# Reviewing minibinder mutations against 3-hydroxylacyl-ACP dehydratase

The target is a bacterial 3-hydroxylacyl-ACP dehydratase, an enzyme of fatty acid synthesis.

Target sequence: MNNITISDLTLDDLLPHRGHMMLLDKVLEVDSKHALTLCRVKKSWPMADETGVHPLILIELAAQTAGVCNGLDRIQTQGIDSDQMGWLVGVKKTEFFINTLPFGSEIMVQAENTYNFENLREVSCQLHLDNTLICTSLLQLFQA

The starting minibinder has 65 residues: GRYFIKVTVMLESGDSAEVERITPAEDAQEVKLEAQAEAAEKLKEETGDDGNTYEMKIKIVPIPN

Modelled complex:
């Protein structure tokens, strides 16, 4: 499986999340170090209330987007049958610039891998709502 | 199998809050996210401050049989 074409991969190939825990709608760009994704804020999301979704969910969006590029790297080095398990293990330098996420909003998520050591990845993330920056974060992920 | 999950949320002030959970492996991603939210809410209740800057440490350990 060393020559897997990116266009043949789905979010289910890249991430272990299923059902309501899959928050991403579309991968716009991906390589082994970078991912750009798109999602729409839904009433079915975790942390939703009657008015919108709590901005803490942005950390999970960032983690799943980081998982997209880390998942592609995993597939390209270990094959599609490799263990999908990865975990968010740290959040550093996170800033929020929004208090709630309105339902129906479109969020664009950028993730860039900035550090690899053994199974640890650090990933710098920026999140935008309608071209406005709403969150930045530096994540630490553990890849099994 | 099962996982032990511990989430610690910290403000720049040094104030922190922590939540621990044990979960079946199939629920672990969702339980982790719930623990993150609960730790953040606990910190808000203790300090009166929602904060716009977070640090988190998330420990996830498989539980041997």

The site on the target combines a strand edge, running roughly from Gly86 to Phe96, with a neighboring surface formed by helix residues Leu56 and Glu60 and the loops around His17, Met47 and His54. The binder pairs its third strand with that edge and lays its helix alongside.

All structures and effects on binding here are computed predictions, not measurements. Each mutant is made from the template, the best design so far, and replaces it only if it ranks higher.

## L33Q

Leu33, in the binder's helix, rests against the target's Pro46, Met47 and Glu60. Compared with the template, L33Q is predicted to produce far looser binding.

The mutant cannot be placed reliably on the target, so its contacts are unknown. A polar amide is probably a poor substitute for leucine against the nonpolar proline and methionine.

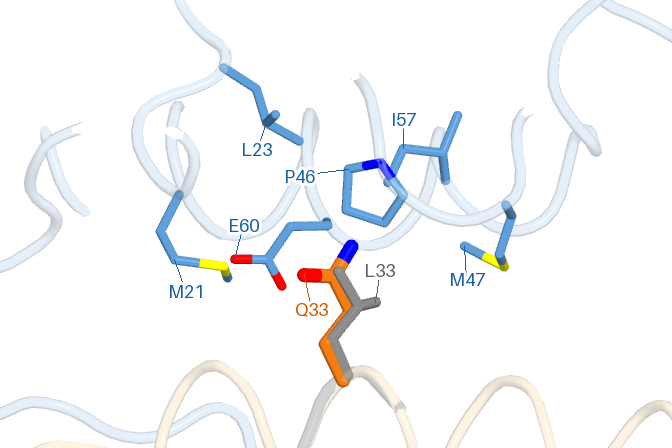
L33Q, with the old side chain in gray, the new one in orange and target residues, including Pro46, Met47 and Glu60, in blue. The close-ups each come from a single predicted structure, whose polar contacts are dashed; the discussion ignores those that don't recur across predictions.

## Y54F

Tyr54, on the binder's third strand, touches the target's Leu56 and Phe96 and shares a backbone hydrogen bond with its Thr94. The predicted effect of Y54F on binding is positive, and this mutant becomes the template.

Phe54 lies against target Thr94 and Phe96, without the backbone bond. Elsewhere, binder Glu41 gains a hydrogen bond to target His54, and binder Asn52 settles against target Phe96. Removing the hydroxyl may let the ring sit more comfortably in largely hydrophobic surroundings.

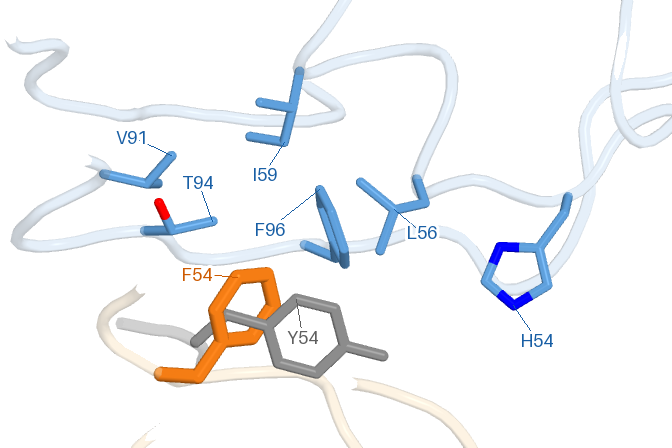
Y54F among target residues including Leu56, Thr94 and Phe96.

## N52M

Asn52, in a binder loop, leans on target Phe96, and their backbones form a hydrogen bond. Given N52M, predicted binding stays level, so the template keeps asparagine.

Methionine preserves these interactions and also reaches the target's Phe97 and Ile98. The added contact may be too peripheral to repay the cost of ordering a flexible side chain.

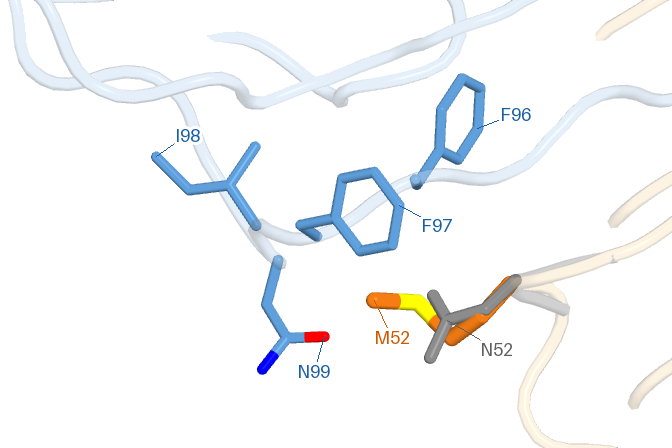
N52M beside target Phe96, Phe97, Ile98 and Asn99.

## A28F

Ala28, in the binder's helix, touches target Trp87. Relative to the template, A28F produces equivalent binding in the prediction and is not carried forward.

Phenylalanine also meets Trp87, but binder Gln29 loses its own contact with that ring and its hydrogen bond to target Gly86, while gaining contact with target Met21. The larger side chain seems to trade interactions with its neighbor for no net benefit.

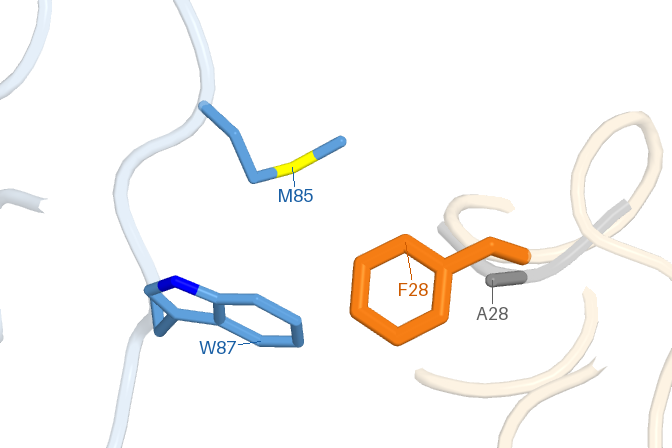
A28F beside target Met85 and Trp87.

## N52K

Lysine replaces binder Asn52, which contacts target Phe96 and bonds to its backbone. The computed effect of N52K on binding is neutral, and the template is unchanged.

Lys52 retains those interactions and adds hydrogen bonds to the target's Asn99 and Ile98 backbone. With asparagine, methionine and lysine ranking alike, the backbone bond they all make probably matters more than the side chain.

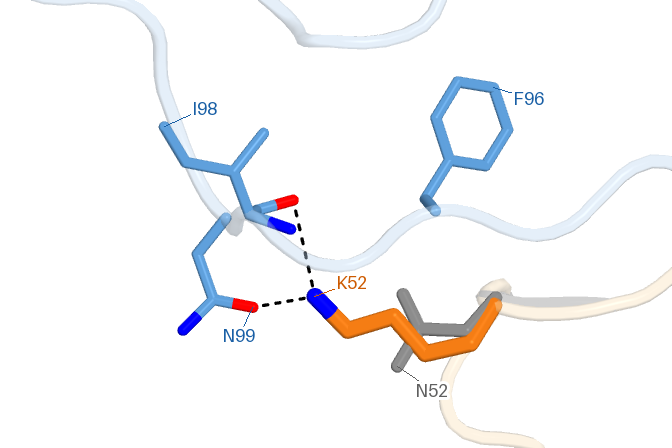
N52K near target Phe96, Ile98 and Asn99.

## K32V

Lys32, in the binder's helix, forms a salt bridge with target Glu60. With K32V, predicted binding drops sharply, and lysine stays.

Val32 makes no lasting contact with the target. Binder Leu33 picks up target Ile57, but binder Glu41 loses its bond to target His54, and binder Asn52 no longer rests on target Phe96. The likeliest cause of the drop is that the Glu60 carboxylate is left at the interface without its positive partner.

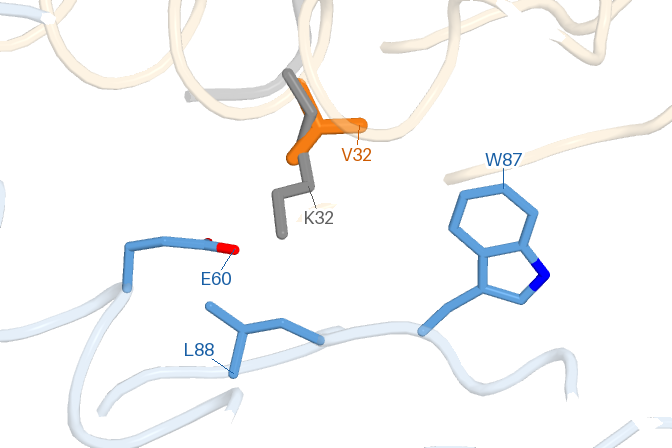
K32V with target Glu60, Trp87 and Leu88.

## Q29V

Gln29, in the binder's helix, touches the target's His17 and Trp87 and hydrogen-bonds to its Gly86 backbone. Against the template, Q29V is expected to produce looser binding and is set aside.

Valine still meets Trp87 but gives up the rest, and binder Ala28 loses contact with that tryptophan. Valine appears too short to span this part of the site, and its side chain cannot form a hydrogen bond.

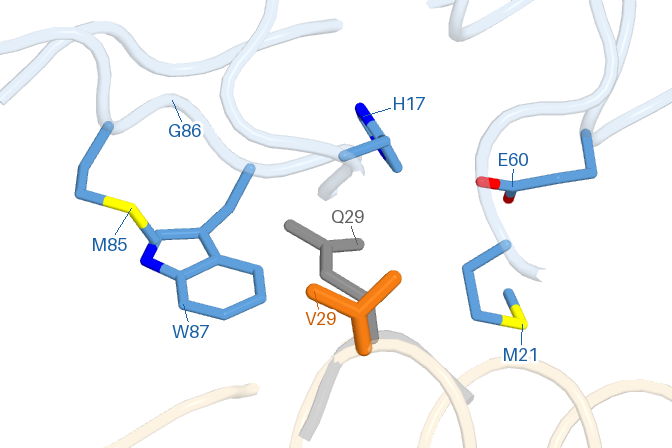
Q29V among target residues including His17, Gly86 and Trp87.

## M56V

Met56, on the binder's third strand, lies against target Val91 and pairs with its backbone. The modelled effect of M56V on binding is strongly negative, so methionine remains.

Val56 keeps the same interactions, so its own contacts do not explain the result. The losses appear elsewhere: binder Glu41 no longer bonds to target His54, and binder Asn52 and Phe54 lose packing against target Phe96 and Thr94, respectively. Methionine's length may help seat the binder as a whole.

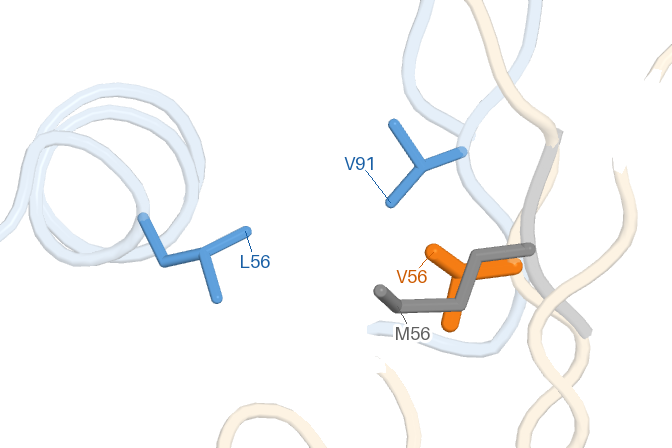
M56V beside target Leu56 and Val91.

## E55L

Glu55, on the same binder strand, only grazes the target's Val91, Lys92 and Lys93. Given E55L, computed binding drops steeply, and the template keeps glutamate.

Leucine just brushes Val91. Binder Glu41 again loses its bond to target His54, and binder Asn52 its packing with target Phe96. Glutamate may supply a favorable charge near the target's lysines, an attraction that needs no close contact.

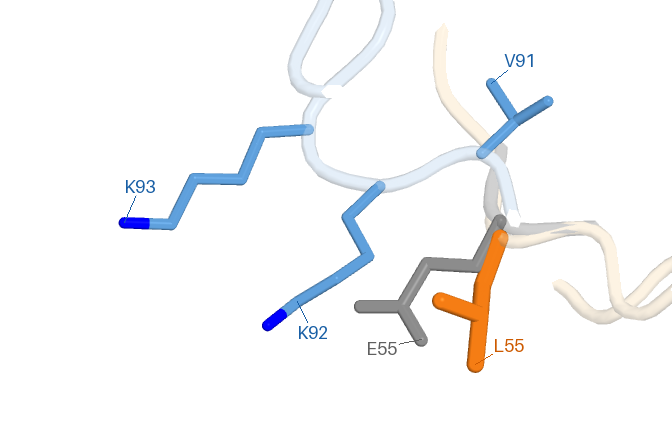
E55L near target Val91, Lys92 and Lys93.

## M56Q

Glutamine replaces binder Met56, the residue that touches target Val91 and bonds to its backbone. Compared with the template, M56Q produces looser predicted binding and is not kept.

The Val91 interactions survive, while binder Glu41 and Asn52 suffer the same losses as with M56V. The penalty is smaller than for valine, which suggests that a long, unbranched side chain partly substitutes for methionine, though a nonpolar one suits the position better.

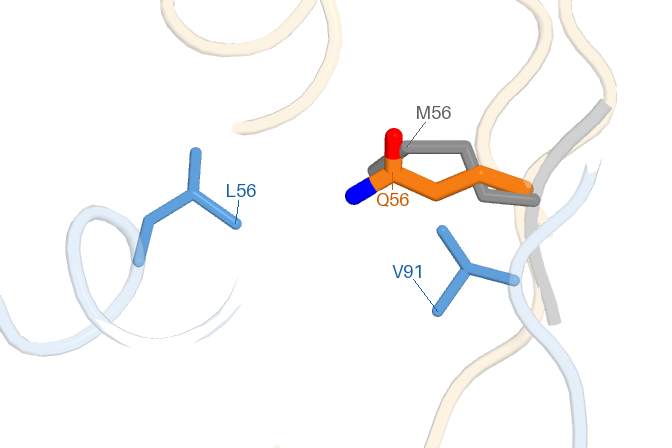
M56Q beside target Leu56 and Val91.

## A37V

Ala37, in the binder's helix, touches target Met47. The effect of A37V on binding is predicted to be positive, and the mutation joins Y54F in the template.

Valine keeps Met47 and extends to the target's His54 and Leu56, while binder Met56 also comes against that leucine. The added methyl groups probably fill space that alanine leaves empty.

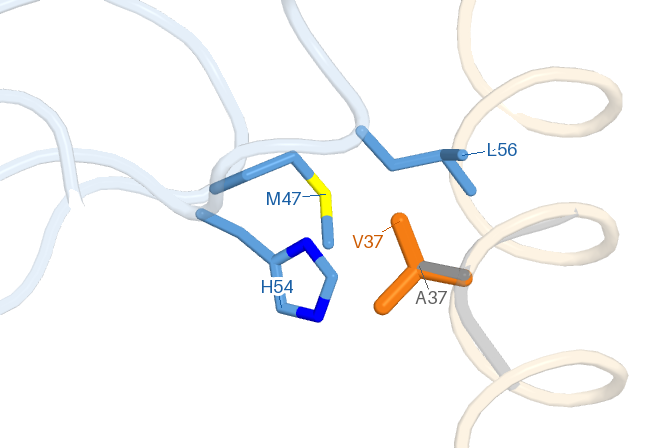
A37V with target Met47, His54 and Leu56.

## V37F

Binder Val37 now sits against the target's Met47, His54 and Leu56. With V37F, modelled binding stays level, and valine is retained.

Phenylalanine touches the same residues, while binder Met56 loses contact with target Leu56. There seems to be room for a ring, but the extra bulk finds no new partner.

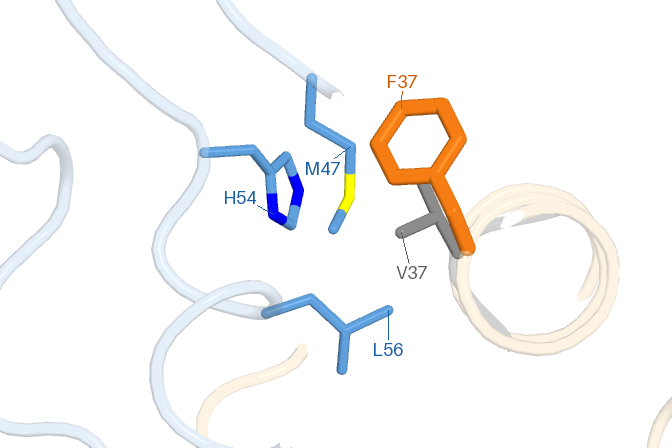
V37F with target Met47, His54 and Leu56.

## G51E

Gly51, in the binder loop before the third strand, makes glancing contact with target Phe96. Relative to the template, G51E is predicted to loosen binding, so glycine stays.

Glutamate finds no stable partner on the target, although binder Thr53 gains contact with target Glu95. The contacts offer little explanation; the loop may need a backbone shape that glycine adopts more easily.

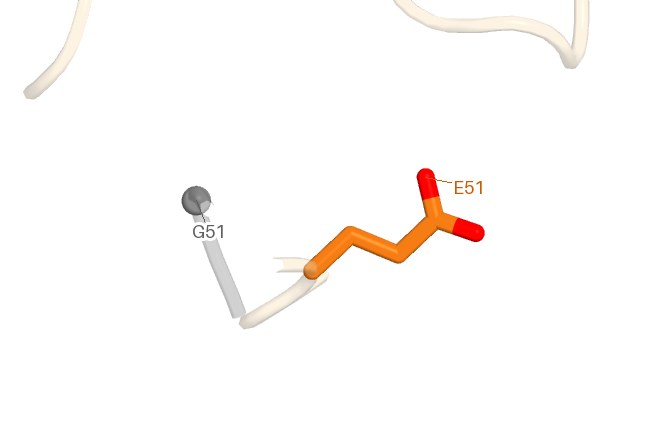
G51E, with no target residue close enough to be drawn.

## E30D

Glu30, in the binder's helix, hydrogen-bonds to target His20 and lies against both it and the adjacent Met21. The expected effect of E30D on binding is negative, and the mutation is dropped.

Aspartate keeps the hydrogen bond and the Met21 contact but no longer packs against His20. Binder Gln29 also loses its bond to target Gly86. Since the charge is unchanged, the shorter reach is the likely cause.

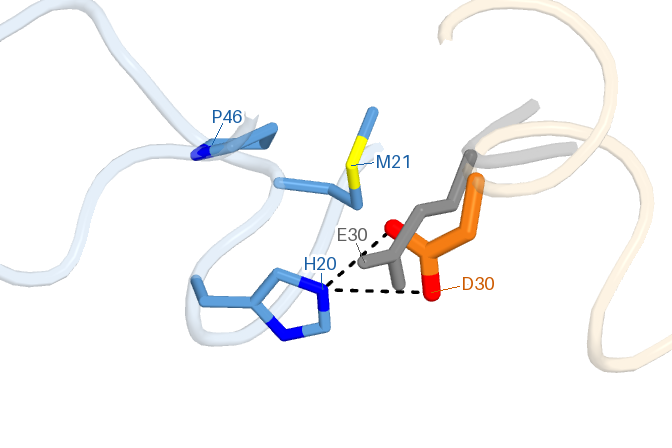
E30D near target His20, Met21 and Pro46.

## F54V

In the current template, binder Phe54 contacts the target's Leu56, Thr94 and Phe96. Given F54V, predicted binding drops, and phenylalanine stays.

Valine touches Thr94 and Phe96 and restores the backbone bond to Thr94, but falls short of Leu56. Binder Thr53 gains contact with target Glu95. Tyrosine and valine both make that backbone bond yet rank below phenylalanine, so a large, wholly nonpolar side chain appears to count for more.

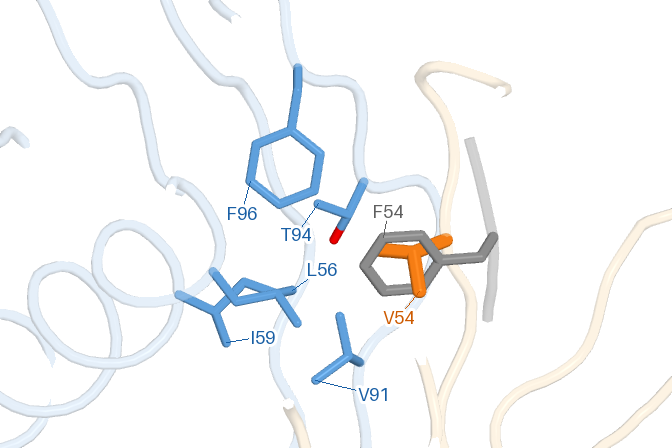
F54V among target residues including Leu56, Thr94 and Phe96.

## Q29Y

Tyrosine replaces binder Gln29, which meets the target's His17 and Trp87 and bonds to its Gly86 backbone. Compared with the template, Q29Y produces tighter predicted binding and is carried forward.

Tyr29 preserves all of these interactions and adds the target's Pro16 and Met85. Unlike valine, it offers both reach and a hydrogen-bonding group, and its ring probably covers this surface more fully than glutamine does.

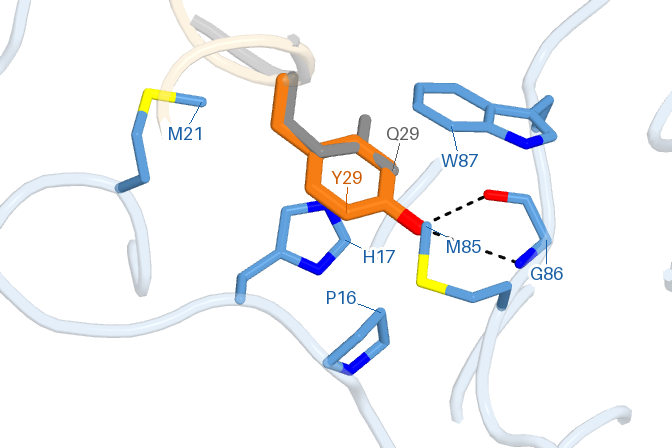
Q29Y among target residues including Pro16, His17, Met85, Gly86 and Trp87.

## V37I

Isoleucine adds a carbon to binder Val37, which contacts the target's Met47, His54 and Leu56. The computed effect of V37I on binding is neutral, so the template keeps valine.

Ile37 has the same partners. Binder Leu33 gains contact with target Ile57, and binder Glu34 with target Met47, without evident benefit. Valine may already fill the useful space.

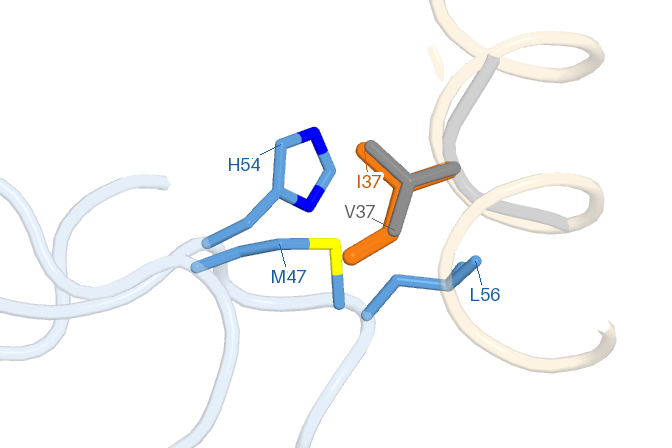
V37I with target Met47, His54 and Leu56.

## V37A

This mutation returns binder Val37, lodged against target Met47, His54 and Leu56, to the starting alanine. With V37A, binding is predicted to drop, and valine remains.

Alanine reaches Met47 but neither His54 nor Leu56. The result mirrors A37V and supports the inference that filling this space still matters with Tyr29 in the binder.

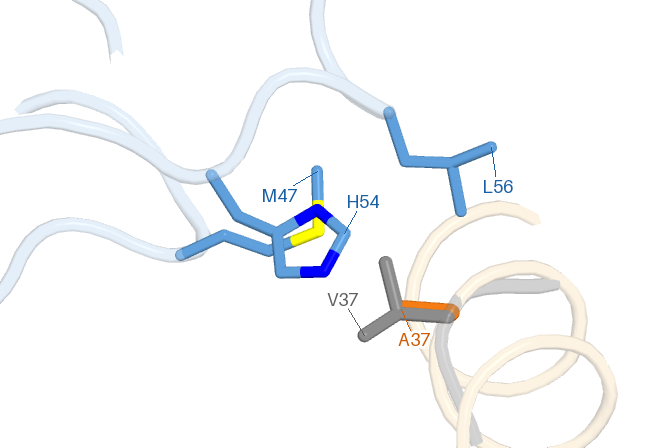
V37A with target Met47, His54 and Leu56.

## The resulting design

The best design in the series carries Y54F, A37V and Q29Y. Its predicted binding is far better than that of the start, and its interface is modelled with confidence.

Final sequence: GRYFIKVTVMLESGDSAEVERITPAEDAYEVKLEAQVEAAEKLKEETGDDGNTFEMKIKIVPIPN

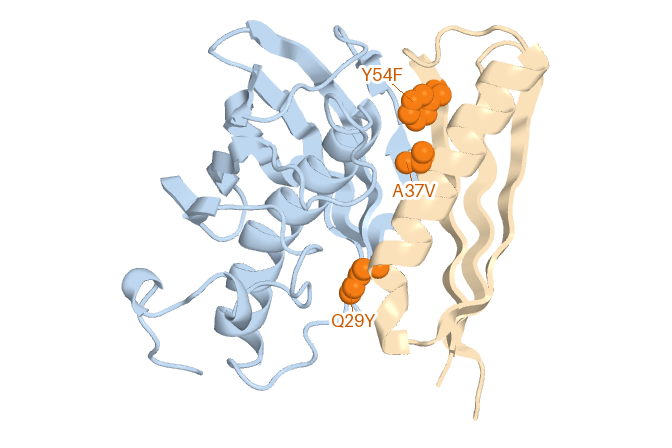
The final complex, with the target in pale blue, the binder in pale orange and the side chains that differ from the start as orange spheres.

## What this target wants from a binder

On the binder's helix, the predictions favor tyrosine at 29 to span target Pro16, His17 and Trp87, glutamate at 30 to reach target His20, and lysine at 32 to pair with target Glu60. Around target Met47 they favor hydrophobic side chains: leucine at 33, and valine, isoleucine or phenylalanine at 37.

Along the strand edge, they favor phenylalanine at binder position 54, methionine at 56, and glutamate at 55 near the target's lysines. Backbone bonds from binder residues 52, 56 and 58 to target Phe96, Val91 and Val89 hold the modelled pairing. Binder Tyr3, Glu41, Ile58 and Ile60 also contact the target, but their preferences are untested.

The predictions weigh most heavily against losing the charge at binder position 32 or 55, a polar residue at 33, and a short, branched one at 56. They also disfavor smaller side chains at 29, 30, 37 and 54, added polarity at 54 or 56, and glutamate in place of Gly51. The larger side chains tried at 28 and 52 are tolerated but bring no predicted gain.